Side-chain swaps in a nanobody against a PaaI family thioesterase

The surface this nanobody covered lay on a PaaI family thioesterase from Gammaproteobacteria. It took in a helix near the N-terminus, a mid-chain loop leading into a strand, and a stretch near the C-terminus, mixing small hydrophobic spots with charged and polar groups. All structures and binding effects here were predicted by computer, and none was measured at the bench.

Target sequence: MNDSENPKLEAVRQLPLHRHLGVTDLTAGEGRSELWLTVGEASTNPAGVLHGGVLYMLCDVASYTALLSVLDHAREAATHDIHVSVMAPATPGERVRFCGRVVQQGKRLVFTEAEARAGDRLLATARVTKTVFTPRGG

Starting nanobody: EVQLVESGGGQVETGGSLRLSCQASGSTSSILAMAWFRQRPGKEREFVATIVIVNDKTTYGSSVKGRFTISRDNAKSTVYLQMNSLKPEDTAVYYCYAWMFLRQSWGQGTQVTVSS

Structure prediction before any mutation:
Amino acid sequence: MNDSENPKLEAVRQLPLHRHLGVTDLTAGEGRSELWLTVGEASTNPAGVLHGGVLYMLCDVASYTALLSVLDHAREAATHDIHVSVMAPATPGERVRFCGRVVQQGKRLVFTEAEARAGDRLLATARVTKTVFTPRGG
Amino acid sequence: EVQLVESGGGQVETGGSLRLSCQASGSTSSILAMAWFRQRPGKEREFVATIVIVNDKTTYGSSVKGRFTISRDNAKSTVYLQMNSLKPEDTAVYYCYAWMFLRQSWGQGTQVTVSS
Repeated sequence: MNDSENPKLEAVRQLPLHRHLGVTDLTAGEGRSELWLTVGEASTNPAGVLHGGVLYMLCDVASYTALLSVLDHAREAATHDIHVSVMAPATPGERVRFCGRVVQQGKRLVFTEAEARAGDRLLATARVTKTVFTPRGG
Repeated sequence: EVQLVESGGGQVETGGSLRLSCQASGSTSSILAMAWFRQRPGKEREFVATIVIVNDKTTYGSSVKGRFTISRDNAKSTVYLQMNSLKPEDTAVYYCYAWMFLRQSWGQGTQVTVSS
């Protein structure tokens, strides 16, 4: 599947918050995703390392965009829960790769995983459960 | 809530052109992306083109790239699909689509028929 053929993925790429944080190179297909962040002023915590909340958010984005790559366009998905284990810091100037994948797709629940790495150093892993539904008004 | 109304469909010969319009009404400020999908006879609905509202970024399905152009007017409530160099394979019902995060709207569809 060509990820440029998905209006939802394109809107996520262009979202002002993601552009503000410096998210780049978002790709998704076949239930997998990848996006990048260079750690900078907008994404650091008071200790000067990558903000844990940015890790949580971008793991969720990786999970979501992986799902969008295989989800019927007439359906929507919302986060039911997210569990993130943070394992190591990242410092300004480092490039962080977030990868998401769909683990199992049920009728109403989809189980996904995400991870964040700086080079070979694992920064975080996530498990994210999405609810999927067909919205009214379509 | 967003309502979408398509117009501009019809019959045209191979090699011809048509311009589809989609007028959006209601809570149009909530729209993040607008798109065209189509459903060819006996096929599932497929992506044609999209435009992202915040910056007018456009993308196209591989079967229509170079022949179709999506655009919108200055009022930002109407989206167009200019279809050039039409082929019999372009015969389909064309649907306008709007995405508002967790919500979406579809138009009723407009028929395009390309005769050989």

Numbering runs sequentially along each chain and follows no antibody scheme. At the start, the binder's A35, F37, F47, T50 and Y97 gathered around target P7. CDR2 ran along the helix at target E10, A11 and Q14, while CDR3 reached target Y64, the H73 to A78 stretch, F133 and P135. Every swap was made in the binder, on the best design up to that point, which I call the working design.

1. T50V/N55Q/F101N underperformed the starting design in silico by a wide margin. In CDR2, T50 had rested on target P7 and N55 had hydrogen-bonded to target Q14, while F101 in CDR3 had lain against target Y64. The variant could not be placed reliably on the target, so there were no new contacts to read and no single swap to blame.

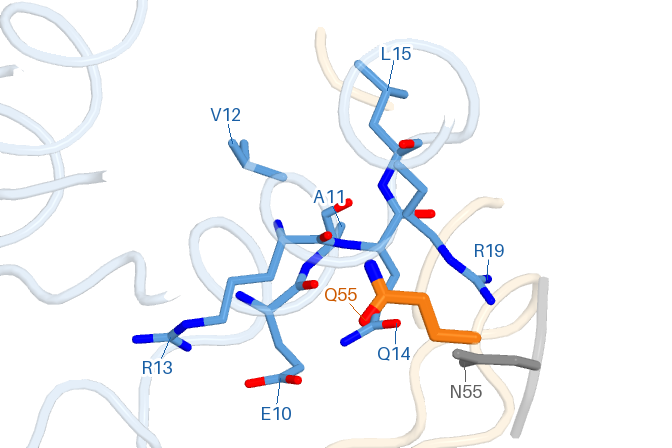
N55Q near target E10, Q14 and R19, with the variant laid onto the earlier design's pose (old side chain gray, new one orange, target residues blue). Dashes in these pictures mark polar contacts in a single prediction; the description keeps to bonds found in a majority of the models.

2. F101N alone came out behind in the prediction. The phenyl ring had packed against target Y64, whereas the small amide only grazed Y64 and E76. Next door, the binder's L102 lost its backbone hydrogen bond to target E76, so the cost may have come from asparagine unsettling the loop as well as from the missing ring.

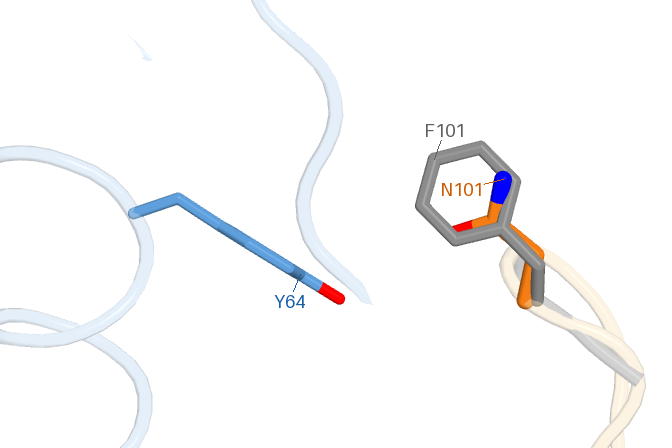
F101N beside target Y64.

3. T50L was computed to be strongly unfavorable. Leucine still met target P7, but binder A35 lost touch with that proline, binder N55 stopped packing against target Q14, and binder T59 lost its hydrogen bond to the target's S4 backbone. A new contact between binder L32 and target L15 did not compensate. My inference is that the larger side chain crowded the proline and shifted the helix.

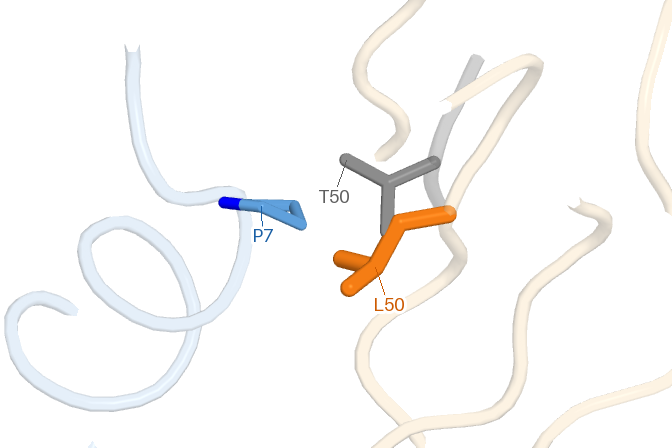
T50L beside target P7.

4. L32I/T50A/L102Q was expected to reduce affinity. Position 32 in CDR1 still only brushed target A11. A50 kept contact with target P7, although binder A35 and F37 lost theirs as nearby contacts rearranged. In CDR3, Q102 lay against target E76 and F133, without leucine's contact with target A78 or its backbone hydrogen bond to E76. Either site could have been responsible.

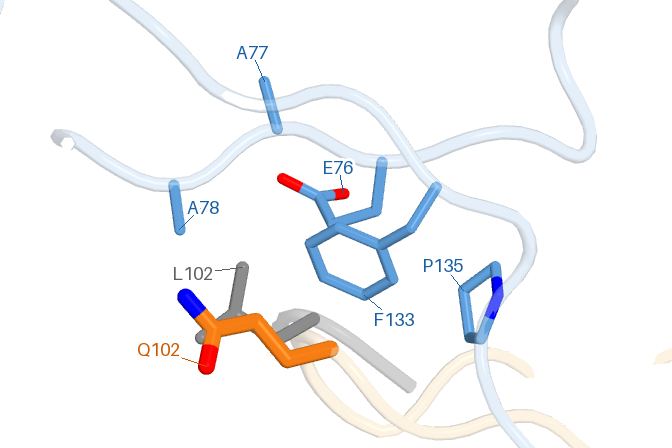
L102Q with target E76, A78 and F133.

5. N55L came out far behind in the prediction. Asparagine had both packed against target Q14 and hydrogen-bonded to it, and leucine leaned on target R19 instead. Two amides can trade hydrogen bonds in a way that a hydrocarbon side chain cannot, so the lost polar pairing was the likely cause.

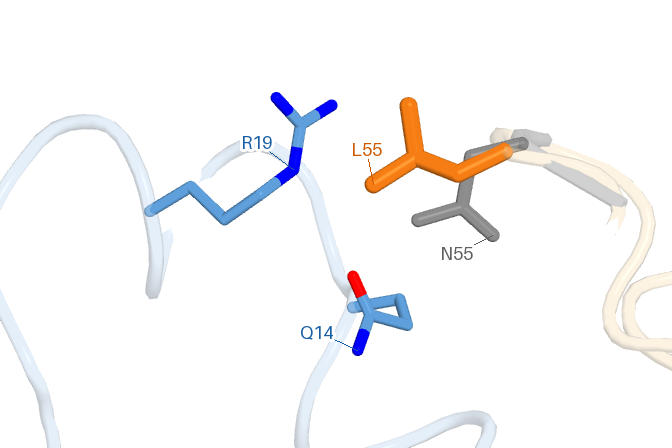
N55L with target Q14 and R19.

6. K57H outperformed the starting design in silico. This CDR2 lysine had formed a salt bridge with target E10. Histidine hydrogen-bonded to the same glutamate and packed against both it and target Q14. An exposed salt bridge from a flexible lysine is often worth little, and a compact ring touching two turns of the helix plausibly fitted better. K57H was carried into the working design.

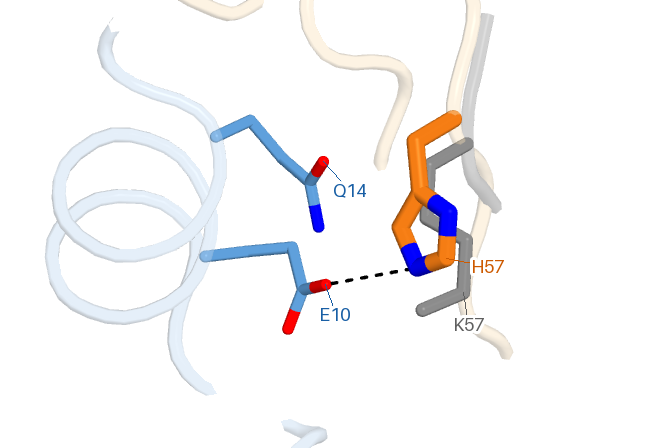
K57H with target E10 and Q14.

7. T50M/F101M/Q104Y was computed to be highly unfavorable, and no dependable binding pose emerged. Besides changing the residues on target P7 and Y64, it removed a CDR3 glutamine that had hydrogen-bonded to target E76 and to the backbone of target H73 and A74. Extra bulk at binder position 50 was already suspect, but the three effects could not be separated.

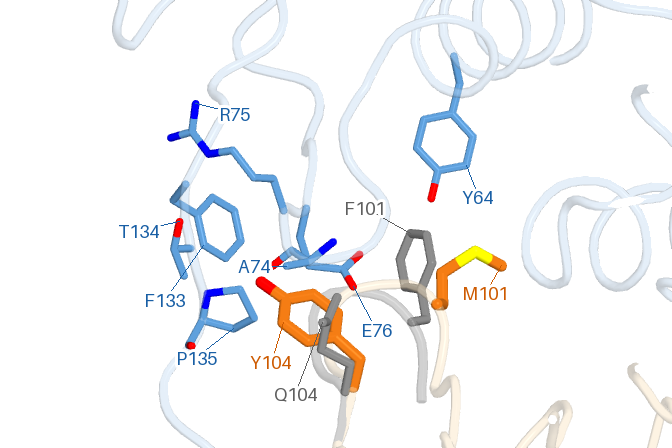
Q104Y and F101M near target Y64, A74, E76 and P135, with the variant laid onto the earlier design's pose.

8. A33V came out level with the working design in the prediction and was not kept. The CDR1 alanine had hardly reached target P7 and A11, and valine made proper contact with both. However, binder V54 and N55 stopped packing against target Q14, and binder Q104 lost its bond to the target's A74 backbone. The gains and losses may have cancelled.

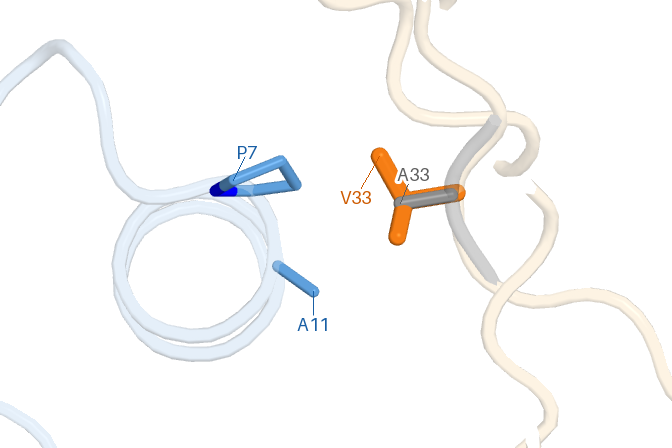
A33V with target P7 and A11.

9. Q104W was expected to reduce affinity sharply, and this one swap left the binder without a trustworthy placement. Glutamine's amide can both donate and accept hydrogen bonds, which suited the target's H73 and A74 backbone and nearby E76. A bulky indole with a single donor probably could neither fit there nor reproduce that network.

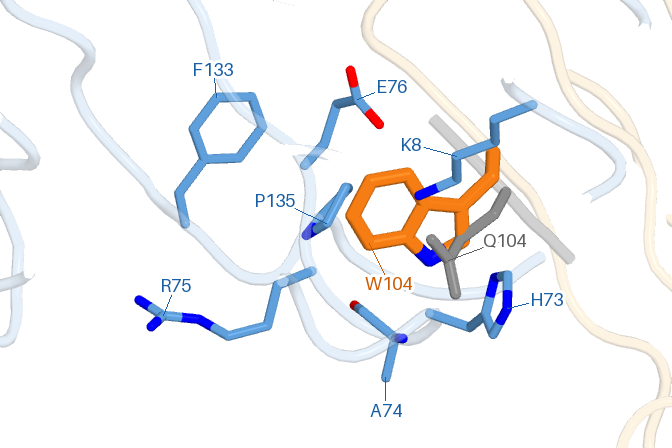
Q104W near target H73, A74, E76 and P135.

10. L32V/N55S/R103T underperformed in silico. V32 remained at the fringe of target A11, S55 preserved the hydrogen bond and packing with target Q14, and T103 in CDR3 made only glancing contacts, as the arginine had. The clearest loss was the backbone hydrogen bond from binder L102 to target E76, but the contacts did not single out a swap.

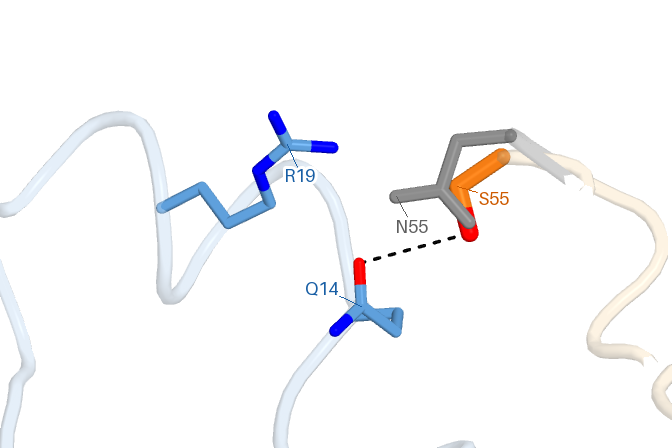
N55S with target Q14 and R19.

11. H57L/T59N/W99E fell far behind in the prediction, with no credible pose. H57 had hydrogen-bonded to target E10, and T59 to the target's S4 backbone. W99 in CDR3 had covered target K8 and A11 while bonding to E76. Putting a carboxylate near that target glutamate could have been repulsive, though this was not tested separately.

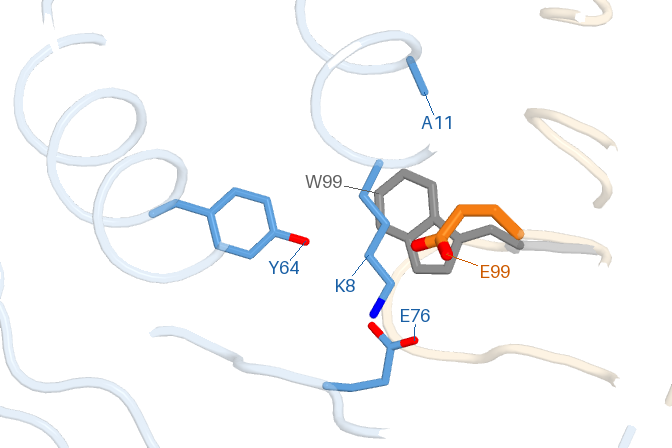
W99E near target K8, A11, Y64 and E76, with the variant laid onto the earlier design's pose.

12. L32M was computed to be neutral. The longer methionine settled against target A11, which leucine had only skimmed. Extra hydrophobic contact at this edge apparently added little, and the working design kept its leucine.

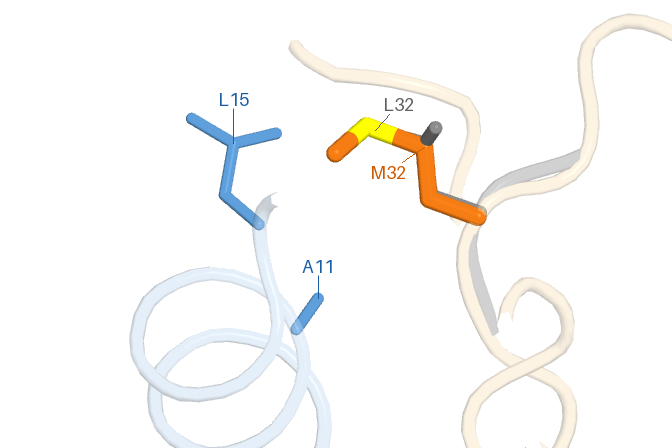
L32M with target A11 and L15.

13. A33V/R103S/Q104N came out ahead in the prediction, and all three swaps joined K57H in the working design. V33 again touched target P7 and A11, and S103 rested on target P135, where arginine had only grazed E76. N104 gave up P135 but retained the hydrogen bonds to target H73, A74 and E76. Binder Y97 now lay against target H73 and bonded to its backbone, although CDR2 lost some packing on target Q14 and its bond to target S4. Perhaps the shorter side chains let CDR3 sit closer to the target loop. A33V had been neutral alone, so the benefit probably needed one or both CDR3 swaps.

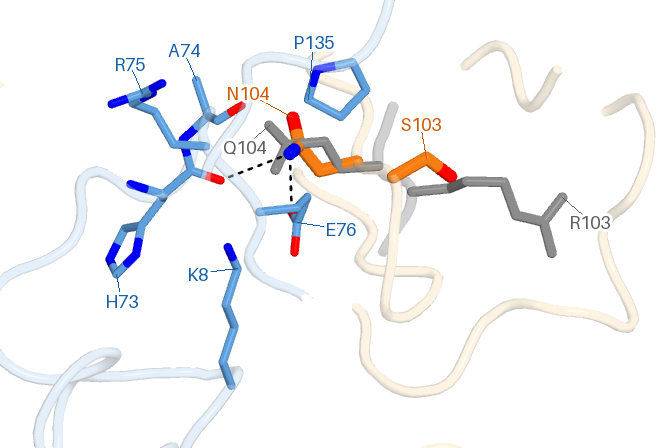
Q104N and R103S with target H73, A74, E76 and P135.

14. N55S/H57I/T59M badly underperformed the new working design in silico. All three residues still touched the target: S55 at Q14, I57 at E10 and Q14, and M59 at S4 and E10. What disappeared were the hydrogen bonds from binder positions 55 and 57. Even with contacts gained elsewhere, packing seemed a poor substitute for polar partners on this face of the helix.

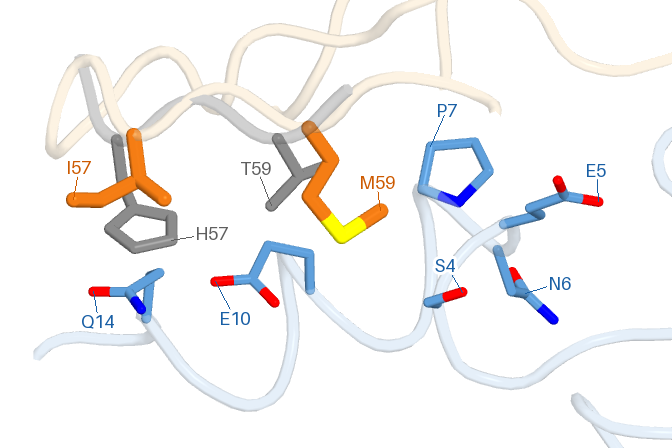
T59M and H57I with target S4, E10 and Q14.

15. Y97F/F101Y/S103K was expected to leave affinity about unchanged and was not carried forward. Lacking the hydroxyl, F97 lost the bond to the target's H73 backbone but packed against both P7 and H73. Y101 stayed on target Y64, and K103 scarcely reached the target. Binder T59 regained its bond to target S4 and binder L102 its contact with target A78, which may have offset the losses.

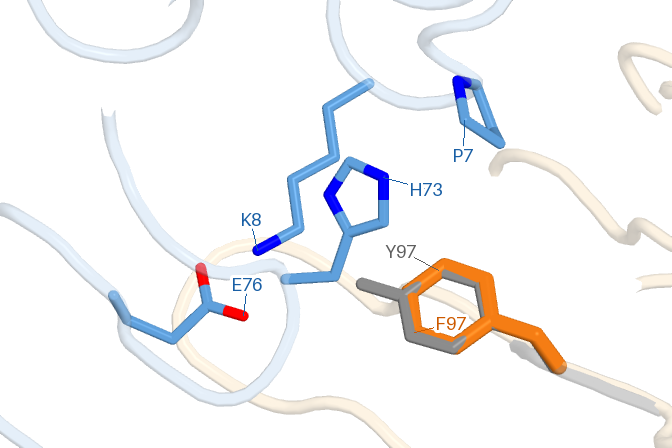
Y97F with target P7, K8, H73 and E76.

16. N55L, now tried on the updated working design, was computed to be unfavorable. As in trial 5, leucine traded the hydrogen bond with target Q14 for contact with target R19. Seeing the same exchange in two backgrounds strengthened the case for a polar side chain here.

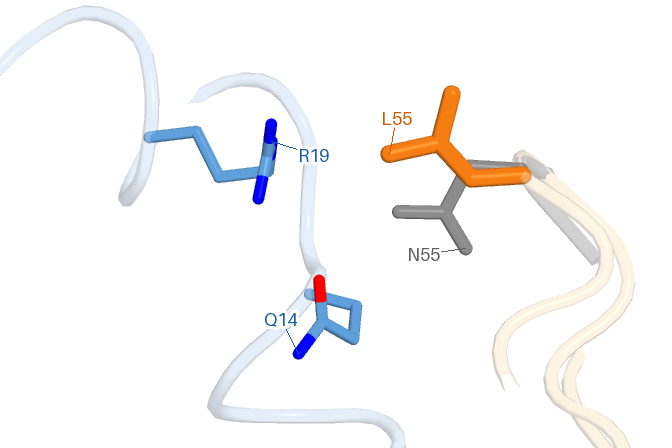
N55L beside target Q14 and R19.

17. Y97E/W99Q/N104D was expected to reduce affinity greatly, and the complex could not be modelled with confidence. The original residues had supplied hydrogen bonds to target H73, A74 and E76. The swaps removed two aromatic rings and added two carboxylates, which normally cannot donate hydrogen bonds and would likely be repelled by target E76.

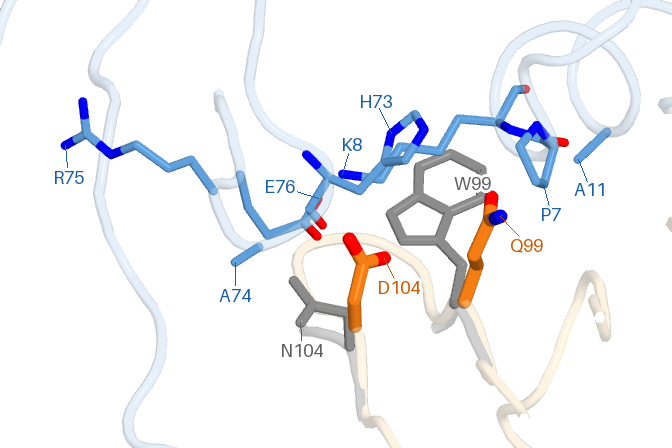
N104D and W99Q near target K8, H73, A74 and E76, with the variant laid onto the earlier design's pose.

18. T28V/V33A/F101G roughly matched the working design in silico and was not adopted. Position 28 in CDR1 had no lasting target contact either way, A33 drew back from target P7 and A11, and G101 hardly met target Y64. Binder T59 recovered its bond to target S4. The contacts did not explain why losing the ring was tolerated here when F101N had been costly.

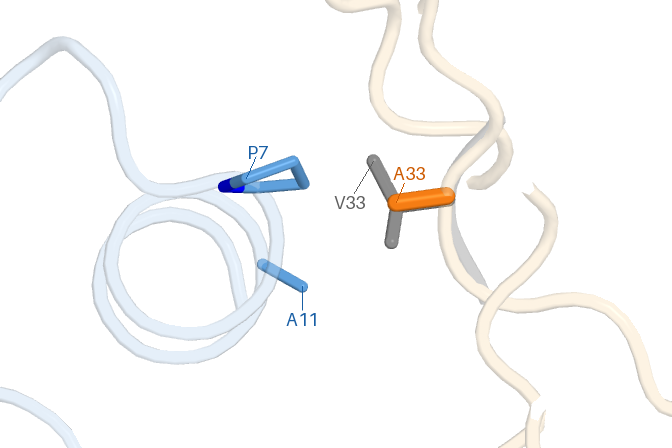
V33A with target P7 and A11.

The best design overall came from trial 13. It carried A33V/K57H/R103S/Q104N, had a confidently modelled interface, and came out far ahead of the start in the prediction.

Final nanobody: EVQLVESGGGQVETGGSLRLSCQASGSTSSILVMAWFRQRPGKEREFVATIVIVNDHTTYGSSVKGRFTISRDNAKSTVYLQMNSLKPEDTAVYYCYAWMFLSNSWGQGTQVTVSS

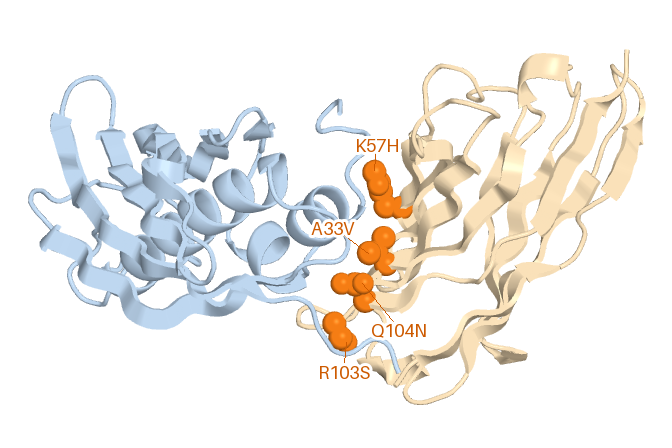
The whole final complex, with the target pale blue, the binder pale orange and the side chains that differ from the start as orange spheres.

For this target, the predictions favored a snug, mostly hydrophobic cradle around its P7, built from binder V33, A35, F37, F47 and T50. Position 33 accepted alanine or valine, but position 50 was best left as threonine. Every variant that changed it fell behind, although only leucine was tested alone. Farther along the helix, target E10 and Q14 were best served by hydrogen-bonding partners, with histidine at binder position 57 and asparagine at 55.

At target H73, A74 and E76, the predictions favored neutral hydrogen-bond donors: an amide at binder position 104 and tryptophan at 99, supported by an aromatic ring at 97. The best design also set binder L102 on target F133 and a small serine at 103 against target P135. Binder position 101 did well as an aromatic residue on target Y64, though the ring was not always needed, and added contact from position 32 brought no predicted gain. The changes to avoid, by these predictions, were extra bulk at binder positions 50 and 104, aliphatic replacements at 55 and probably 57, and, on the evidence of combined swaps only, acidic side chains facing target E76.